Mutating a nanobody against a Lactococcus DUF5659 protein

The surface this nanobody covers on the Lactococcus DUF5659 domain-containing protein is a patch of β-strands, rich in aromatic side chains and bordered by lysine-bearing loops. All structures here are computed, and each effect on binding is a judgment from a model of the interface, not a measurement.

Target: MENLKDKMYFCYSNKQKDFLNQKGIASLFSARHAKTNKLFYVFYQSEELGQALTEFTEKKAEFFKNN

Starting nanobody: QVQLVESGGGLVQAGGSLRLACIASGRTSSIFIMAWFRQAPGKEREFVAAIDWSSGNTYYGESVKGRFTISRDNAKNTVYLQMNRLKPEDTAVYFCAAITDDEDSGDEHDGRAFWGQGTQVTVSS

Computed backbone of the complex, before any changes:
């Protein structure tokens, strides 16, 4: 199995992490990024993750548009 | 361009201990987290422990807290996993991982993992 497990997504938003969890996409672990000192959650990149991230962005934009 | 070689696996009786080691080589200056994962047959790869390369902060999966300790030796580019009070449920192939930024991407969300080939740990009852 090549490449998808070699690519990671670093999530710096608790709201985004919670949304991904609701979609059944769990982080591998969380840590503090050595260069930025930010707390982040590590995920495998995947098609499923990419689709969920797009949906998150669209729902966030829709929310601000209506409020 | 990070290579990882695990060692220290084997057969041990329940209640026993093992110490795993993982030696990193190549572009080790890009590593910011070293981690251990494990995979039992028919299961997905499970997070075990991680250590922040610069700060030394450690992180553990719930199933191993209090029994396993991750540590590092910067001079040897080596990370260790001390496994105590081993249970049959700990039986798995243990993989070392080096977590880096994706240097070809300007997006702070993009990262890379480099994986070792794994070392077998078998805990007999």
């Amino acid at each position: 199995m090549e490449n998808l497990k070699d690519k990671m997504y670093f999530c710096y938003s608790n709201k985004q992490k919670d949304f991904l969890n609701q979609k059944g996409i769990a982080s591998l672990f969380s840590a503090r990024h050595a260069k930025t000192n930010k707390l982040f959650y590590v995920f495998y990149q995947s098609e499923e993750l990419g689709q969920a991230l797009t949906e998150f962005t669209e729902k966030k934009a829709e929310f601000f548009k209506n409020n | 361009q990070v290579q990882l070689v695990e060692s220290g696996g084997g057969l041990v009786q329940a209640g026993g201990s093992l110490r795993l080691a993982c030696i990193a080589s190549g572009r080790t200056s890009s590593i910011f987290i070293m981690a251990w994962f494990r995979q039992a047959p028919g299961k997905e790869r499970e997070f075990v422990a991680a250590i922040d390369w610069s700060s030394g902060n450690t992180y553990y999966g719930e199933s191993v807290k209090g029994r396993f300790t991750i540590s590092r030796d910067n001079a040897k580019n080596t990370v260790y996993l001390q496994m105590n009070r081993l249970k049959p449920e700990d039986t798995a192939v243990y993989f070392c991982a080096a977590i880096t930024d994706d240097e070809d991407s300007g997006d702070e969300h993009d990262g890379r993992a480099f994986w070792g080939q794994g070392t077998q740990v078998t805990v007999s009852s």

Numbering is sequential along each chain, with no antibody scheme applied. At the start, the binder's CDR3 pairs backbone to backbone with target Asp6, Met8 and Phe10, while binder Ile33, Phe37, Phe47 and Ala50 gather around target Phe29. Each candidate carries mutations in the binder and is compared with the template, the best design so far.

1. F32N/D102N/A113Y is predicted to destabilize the complex. In the template, binder Phe32 lies against target Phe10, His33, Ala34 and Phe40, binder Asp102 forms a salt bridge with target Lys7, and binder Ala113 rests on target Met8. The candidate has no reliable pose. Losing the ring, losing the charge or crowding the paired strand could each be responsible.

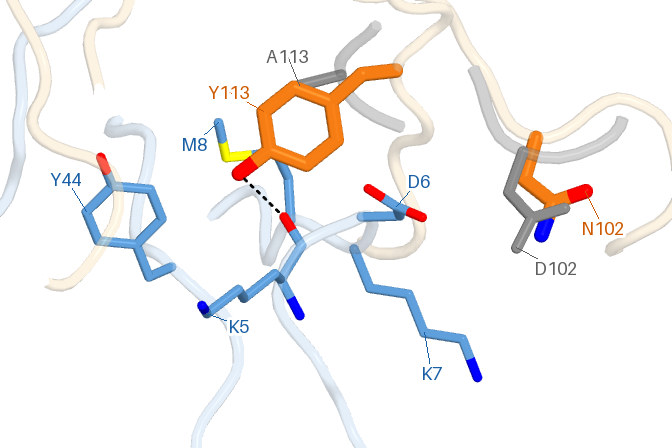
A113Y and D102N near target Asp6, Lys7 and Met8, with old side chains in gray, new ones in orange and target residues in blue. Each close-up shows one of several predicted models, with close polar atoms joined by dashes; the discussion ignores those that don't recur across predictions.

2. D52R/S54G/I99F/E108L is expected to reduce affinity sharply. Binder Asp52 and Ser54 only graze the target, whereas Ile99 meets target Phe10 and Glu108 sits against target Tyr12, hydrogen-bonding to it through its own backbone. The model cannot place this candidate convincingly. The two CDR3 mutations alter closer contacts, but neither is tested alone.

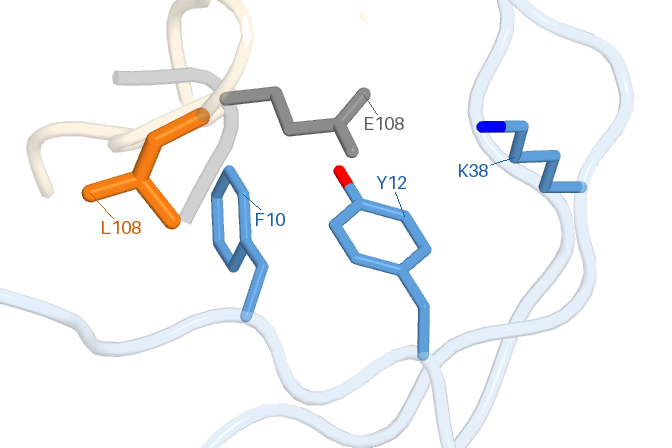
E108L overlaid on the template's pose, with target Phe10, Tyr12 and Lys38.

3. D107Y is predicted to be harmful. Binder Asp107 has no consistent contact with the target, yet tyrosine leaves the pose uncertain. The contacts offer no explanation.

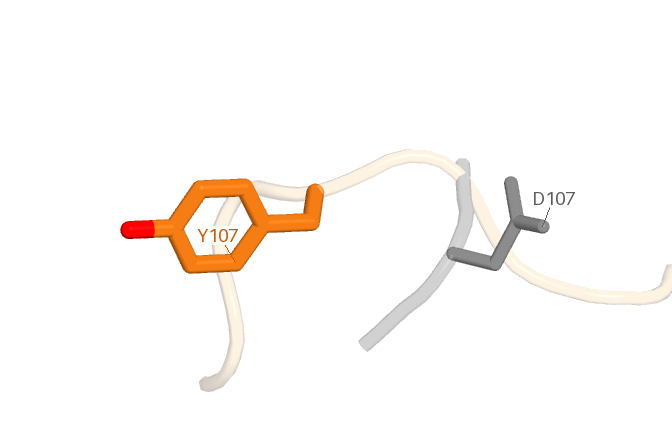
D107Y overlaid on the template's pose, with no target residue near enough to draw.

4. D101Q/G111Y/A113H is predicted to destabilize the complex severely, and no dependable pose emerges. Glutamine cannot keep the salt bridge from binder Asp101 to target Lys35. Binder Gly111 and Ala113 pair with the backbones of target Met8 and Asp6, so two rings arrive where the chains run close together and may not fit.

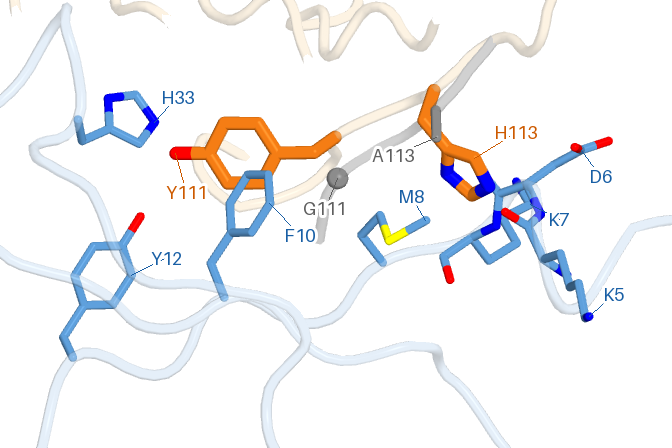
G111Y and A113H overlaid on the template's pose, with target Asp6, Met8, Phe10 and His33.

5. D52N/H109N/R112Y/A113I is expected to enhance affinity and becomes the template. Binder Asn109 gives up histidine's contact with target Tyr12, but keeps the contact with Tyr9 and the pairing with Phe10, and adds a side-chain hydrogen bond to that phenylalanine's backbone. Binder Tyr112 lies along target Lys5 and Lys7, plausibly better neighbors for a ring than for a positive arginine. Binder Ile113 leans on target Asp6 as well as Met8, while binder Asn52 stays marginal. The pairing also extends, joining binder Trp115 to target Leu4. The strand seems better seated, though no single mutation can take the credit.

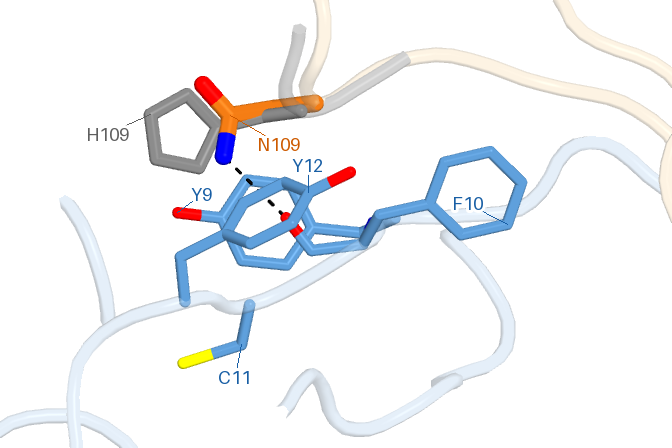
H109N beside target Tyr9, Phe10 and Tyr12.

6. I99Y/I113R/F114R is predicted to be very harmful, and the pose becomes unreliable. In the template, binder Ile99 touches target Phe10 and Phe29, Ile113 covers target Met8, and Phe114 rests on target Lys5. Tyrosine may be too bulky at 99, and the arginines replace hydrophobic surface with positive charge near target lysines.

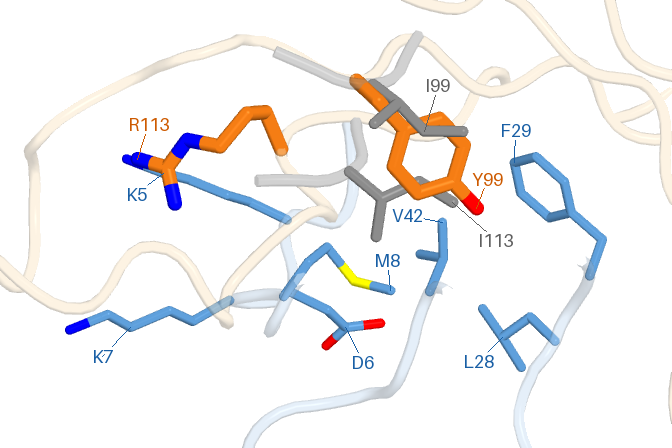
I113R and I99Y overlaid on the template's pose, with target Asp6, Met8, Phe29 and Val42.

7. G111Y alone is expected to reduce affinity greatly. Binder Gly111 pairs with the backbone of target Met8, and with tyrosine there the model finds no convincing arrangement. The likely reason is lack of room for a ring, which could also account for candidate 4.

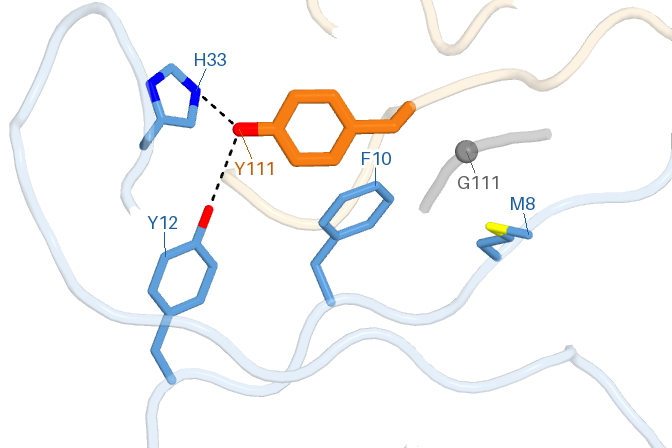
G111Y with target Met8, Phe10, Tyr12 and His33.

8. S55T is predicted to be harmless, but no real gain, so the template stands. Binder Thr55 rests against target Ala34 as serine does, and the backbone of binder Glu108 regains its hydrogen bond to target Tyr12. The extra methyl group appears to matter little.

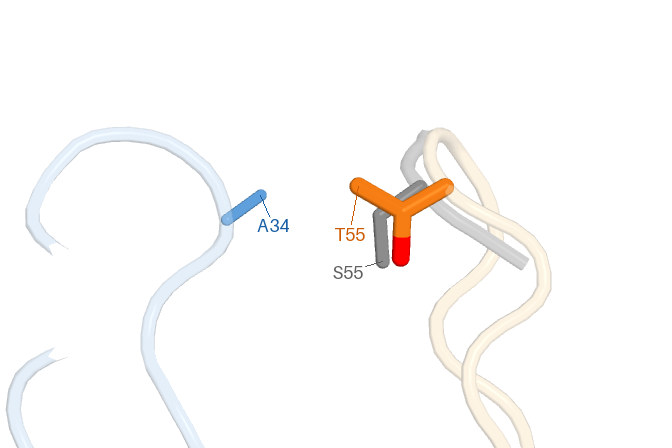
S55T next to target Ala34.

9. For Y59R/T100I/G111Y, the prediction is a strongly destabilized complex with no trustworthy pose. Binder Tyr59 normally lies on target Ala31 and hydrogen-bonds to the backbone of Arg32, while binder Thr100 just brushes target Phe10. Since G111Y is so costly alone, little can be learned about the other two mutations.

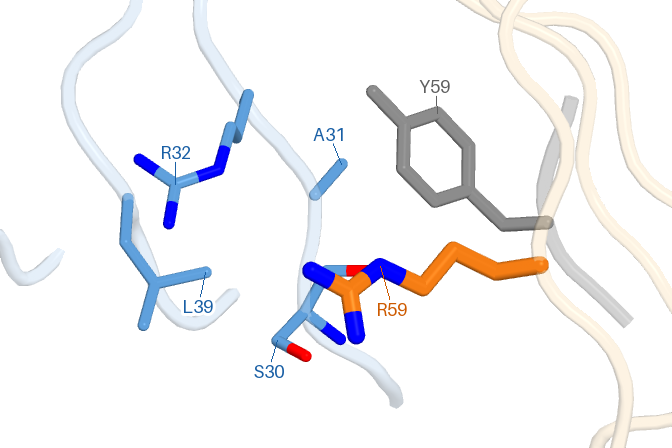
Y59R with target Ser30, Ala31 and Arg32.

10. S55G is predicted to stabilize the complex and is carried forward. Binder Gly55 no longer rests on target Ala34, and binder Gln117 loses touch with target Met1, so the contacts do not explain the gain. Glycine may let CDR2 turn in a way that neither serine nor threonine easily allows.

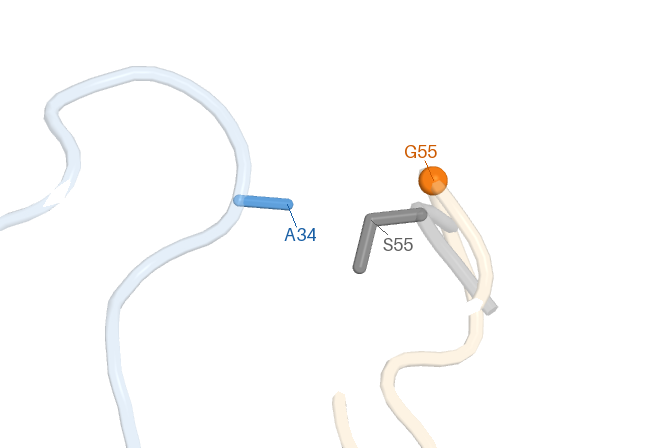
S55G near target Ala34.

11. F32M/Y59W/Y112N/F114D is expected to cut affinity steeply, leaving the pose unresolved. It removes the binder rings that meet target Phe10 and Phe40 (Phe32) and target Lys5 and Lys7 (Tyr112, with Phe114 also on Lys5). Tryptophan keeps a ring at 59 but lacks the hydroxyl that reaches the backbone of target Arg32. Any of these losses could matter.

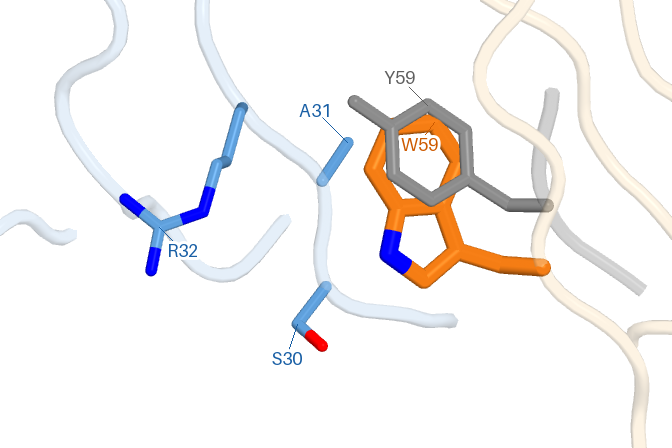
Y59W with target Ser30, Ala31 and Arg32.

12. F32A/Y59L/N109V/Y112L is predicted to be severely harmful. Again no pose is dependable. Alanine leaves little at binder position 32 to meet target Phe10 and Phe40, and leucine at 112 offers target Lys5 and Lys7 no flat face. Binder Leu59 and Val109 cannot make side-chain hydrogen bonds to the target backbone, so staying hydrophobic is probably not enough.

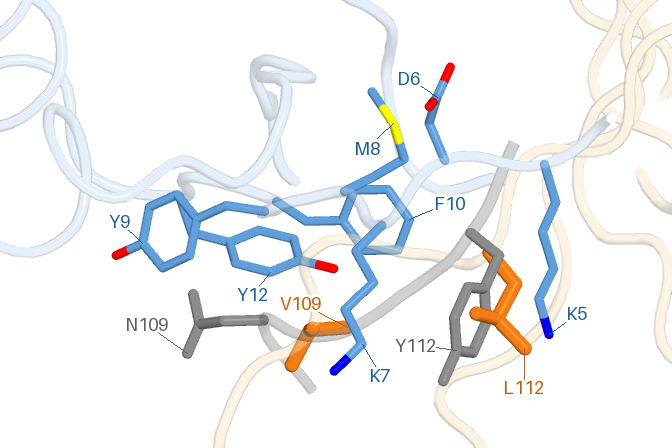
N109V and Y112L overlaid on the template's pose, with target Lys5, Lys7, Tyr9 and Phe10.

13. Y59E/N109R/F114V is expected to reduce affinity. Binder Glu59 only skims target Ser30, losing tyrosine's hold on Ala31 and Arg32. Binder Arg109 touches target Tyr9 and Tyr12 and stays paired with Phe10, but lacks asparagine's side-chain hydrogen bond. Binder Val114 reaches target Asn3 as well as Lys5, while binder Phe32 slips off target Phe40. The new contacts apparently do not repay the lost ones.

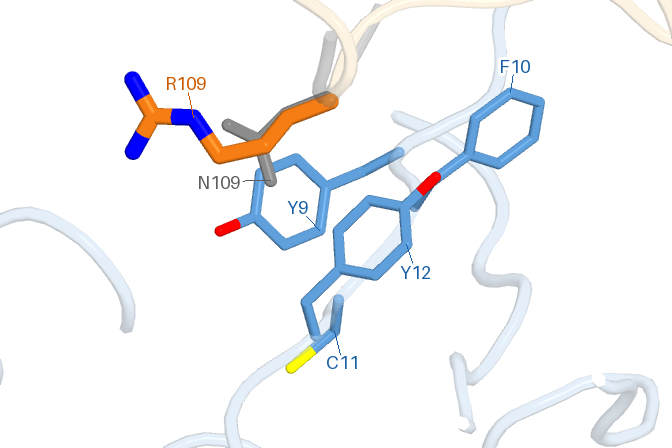
N109R beside target Tyr9, Phe10 and Tyr12.

14. D101A/D107Y/D110T is predicted to be helpful and becomes the template. Binder Asp101 has by now lost its salt bridge, and the new side chains touch the target only lightly: Ala101 at Phe10, Tyr107 at Tyr12 and Lys38, and Thr110, like the aspartate before it, at Met8, Phe10 and Gln45. Elsewhere, the backbones of binder Asp104 and Gly106 gain hydrogen bonds to target Lys35 and Thr36, and binder Phe32 regains target His33, although a few contacts lapse, including binder Tyr112 on target Lys5. Shedding three charges may let CDR3 settle against the target loop. D107Y is unfavorable alone in candidate 3, so its effect may depend on the other mutations present.

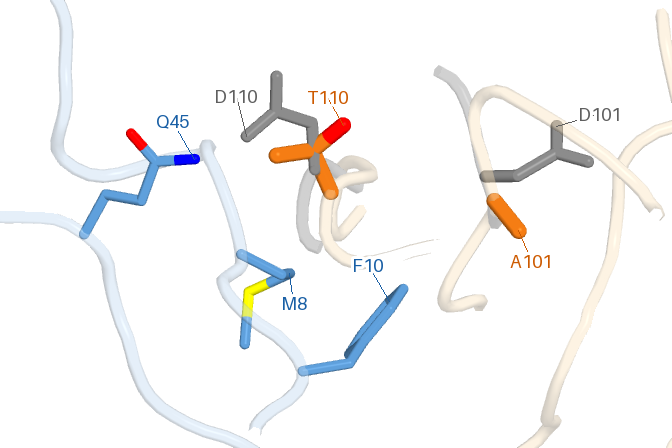
D110T and D101A with target Met8, Phe10 and Gln45.

15. Y59M is predicted to destabilize the complex markedly. Binder Met59 still covers target Ala31 and adds Ser30, but the hydrogen bond to the Arg32 backbone is gone, as is the one from binder Gly106 to target Thr36. This isolated mutation suggests that packing cannot replace tyrosine's ring and hydroxyl, consistent with every other substitution at 59.

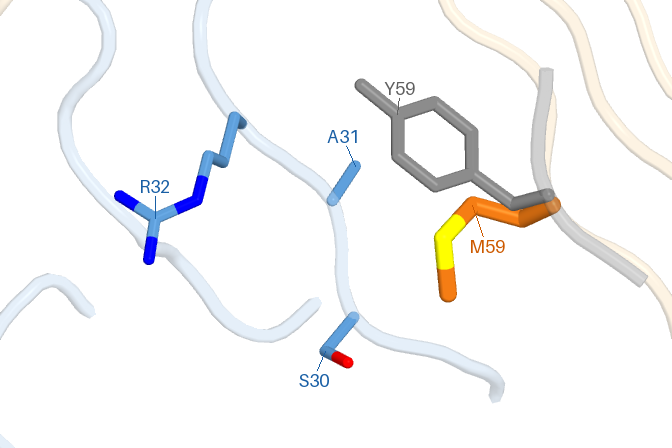
Y59M with target Ser30, Ala31 and Arg32.

16. Y107L is expected to reduce affinity. Binder Leu107 still grazes target Lys38 but no longer reaches Tyr12. In this template the ring seems useful, although such light contacts are a thin explanation.

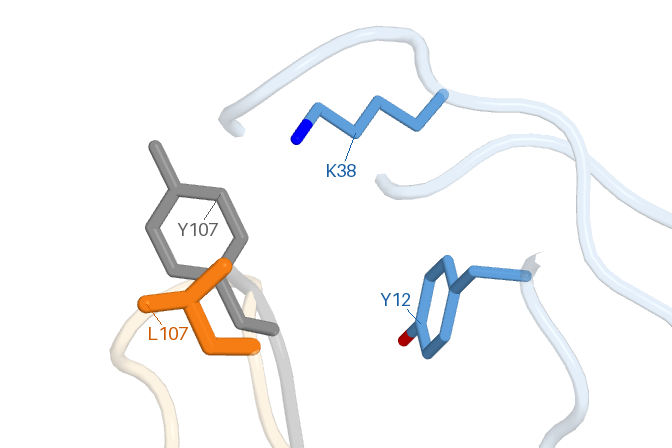
Y107L near target Tyr12 and Lys38.

The best design is candidate 14, predicted to bind far better than the start and with a confidently modelled interface. It carries D52N/S55G/D101A/D107Y/H109N/D110T/R112Y/A113I.

Final nanobody: QVQLVESGGGLVQAGGSLRLACIASGRTSSIFIMAWFRQAPGKEREFVAAINWSGGNTYYGESVKGRFTISRDNAKNTVYLQMNRLKPEDTAVYFCAAITADEDSGYENTGYIFWGQGTQVTVSS

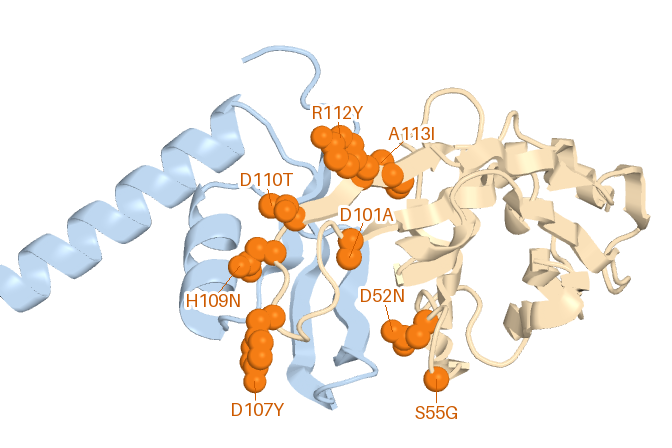
The whole final complex, with the target in pale blue, the binder in pale orange and side chains that differ from the start as orange spheres.

The predictions favor a binder that pairs CDR3 with target Asp6, Met8 and Phe10 and covers target Phe10, Phe29 and Phe40 with hydrophobic side chains, here Phe32, Ile33, Phe37, Phe47, Ala50 and Ile99. Single mutations support tyrosine at binder position 59, hydrogen-bonded to the target Arg32 backbone, glycine at 55 and 111 and, in the final context, tyrosine over leucine at 107. Grouped mutations point less firmly to asparagine at 109 to bond with the target backbone, an aromatic at 112 against target Lys7, a branched hydrophobe at 113 over target Met8, and uncharged residues at 101 and 110. They disfavor a bulky ring at 111, replacing Tyr59 and, more tentatively, losing the ring at 32 or placing positive charge beside the target's lysines.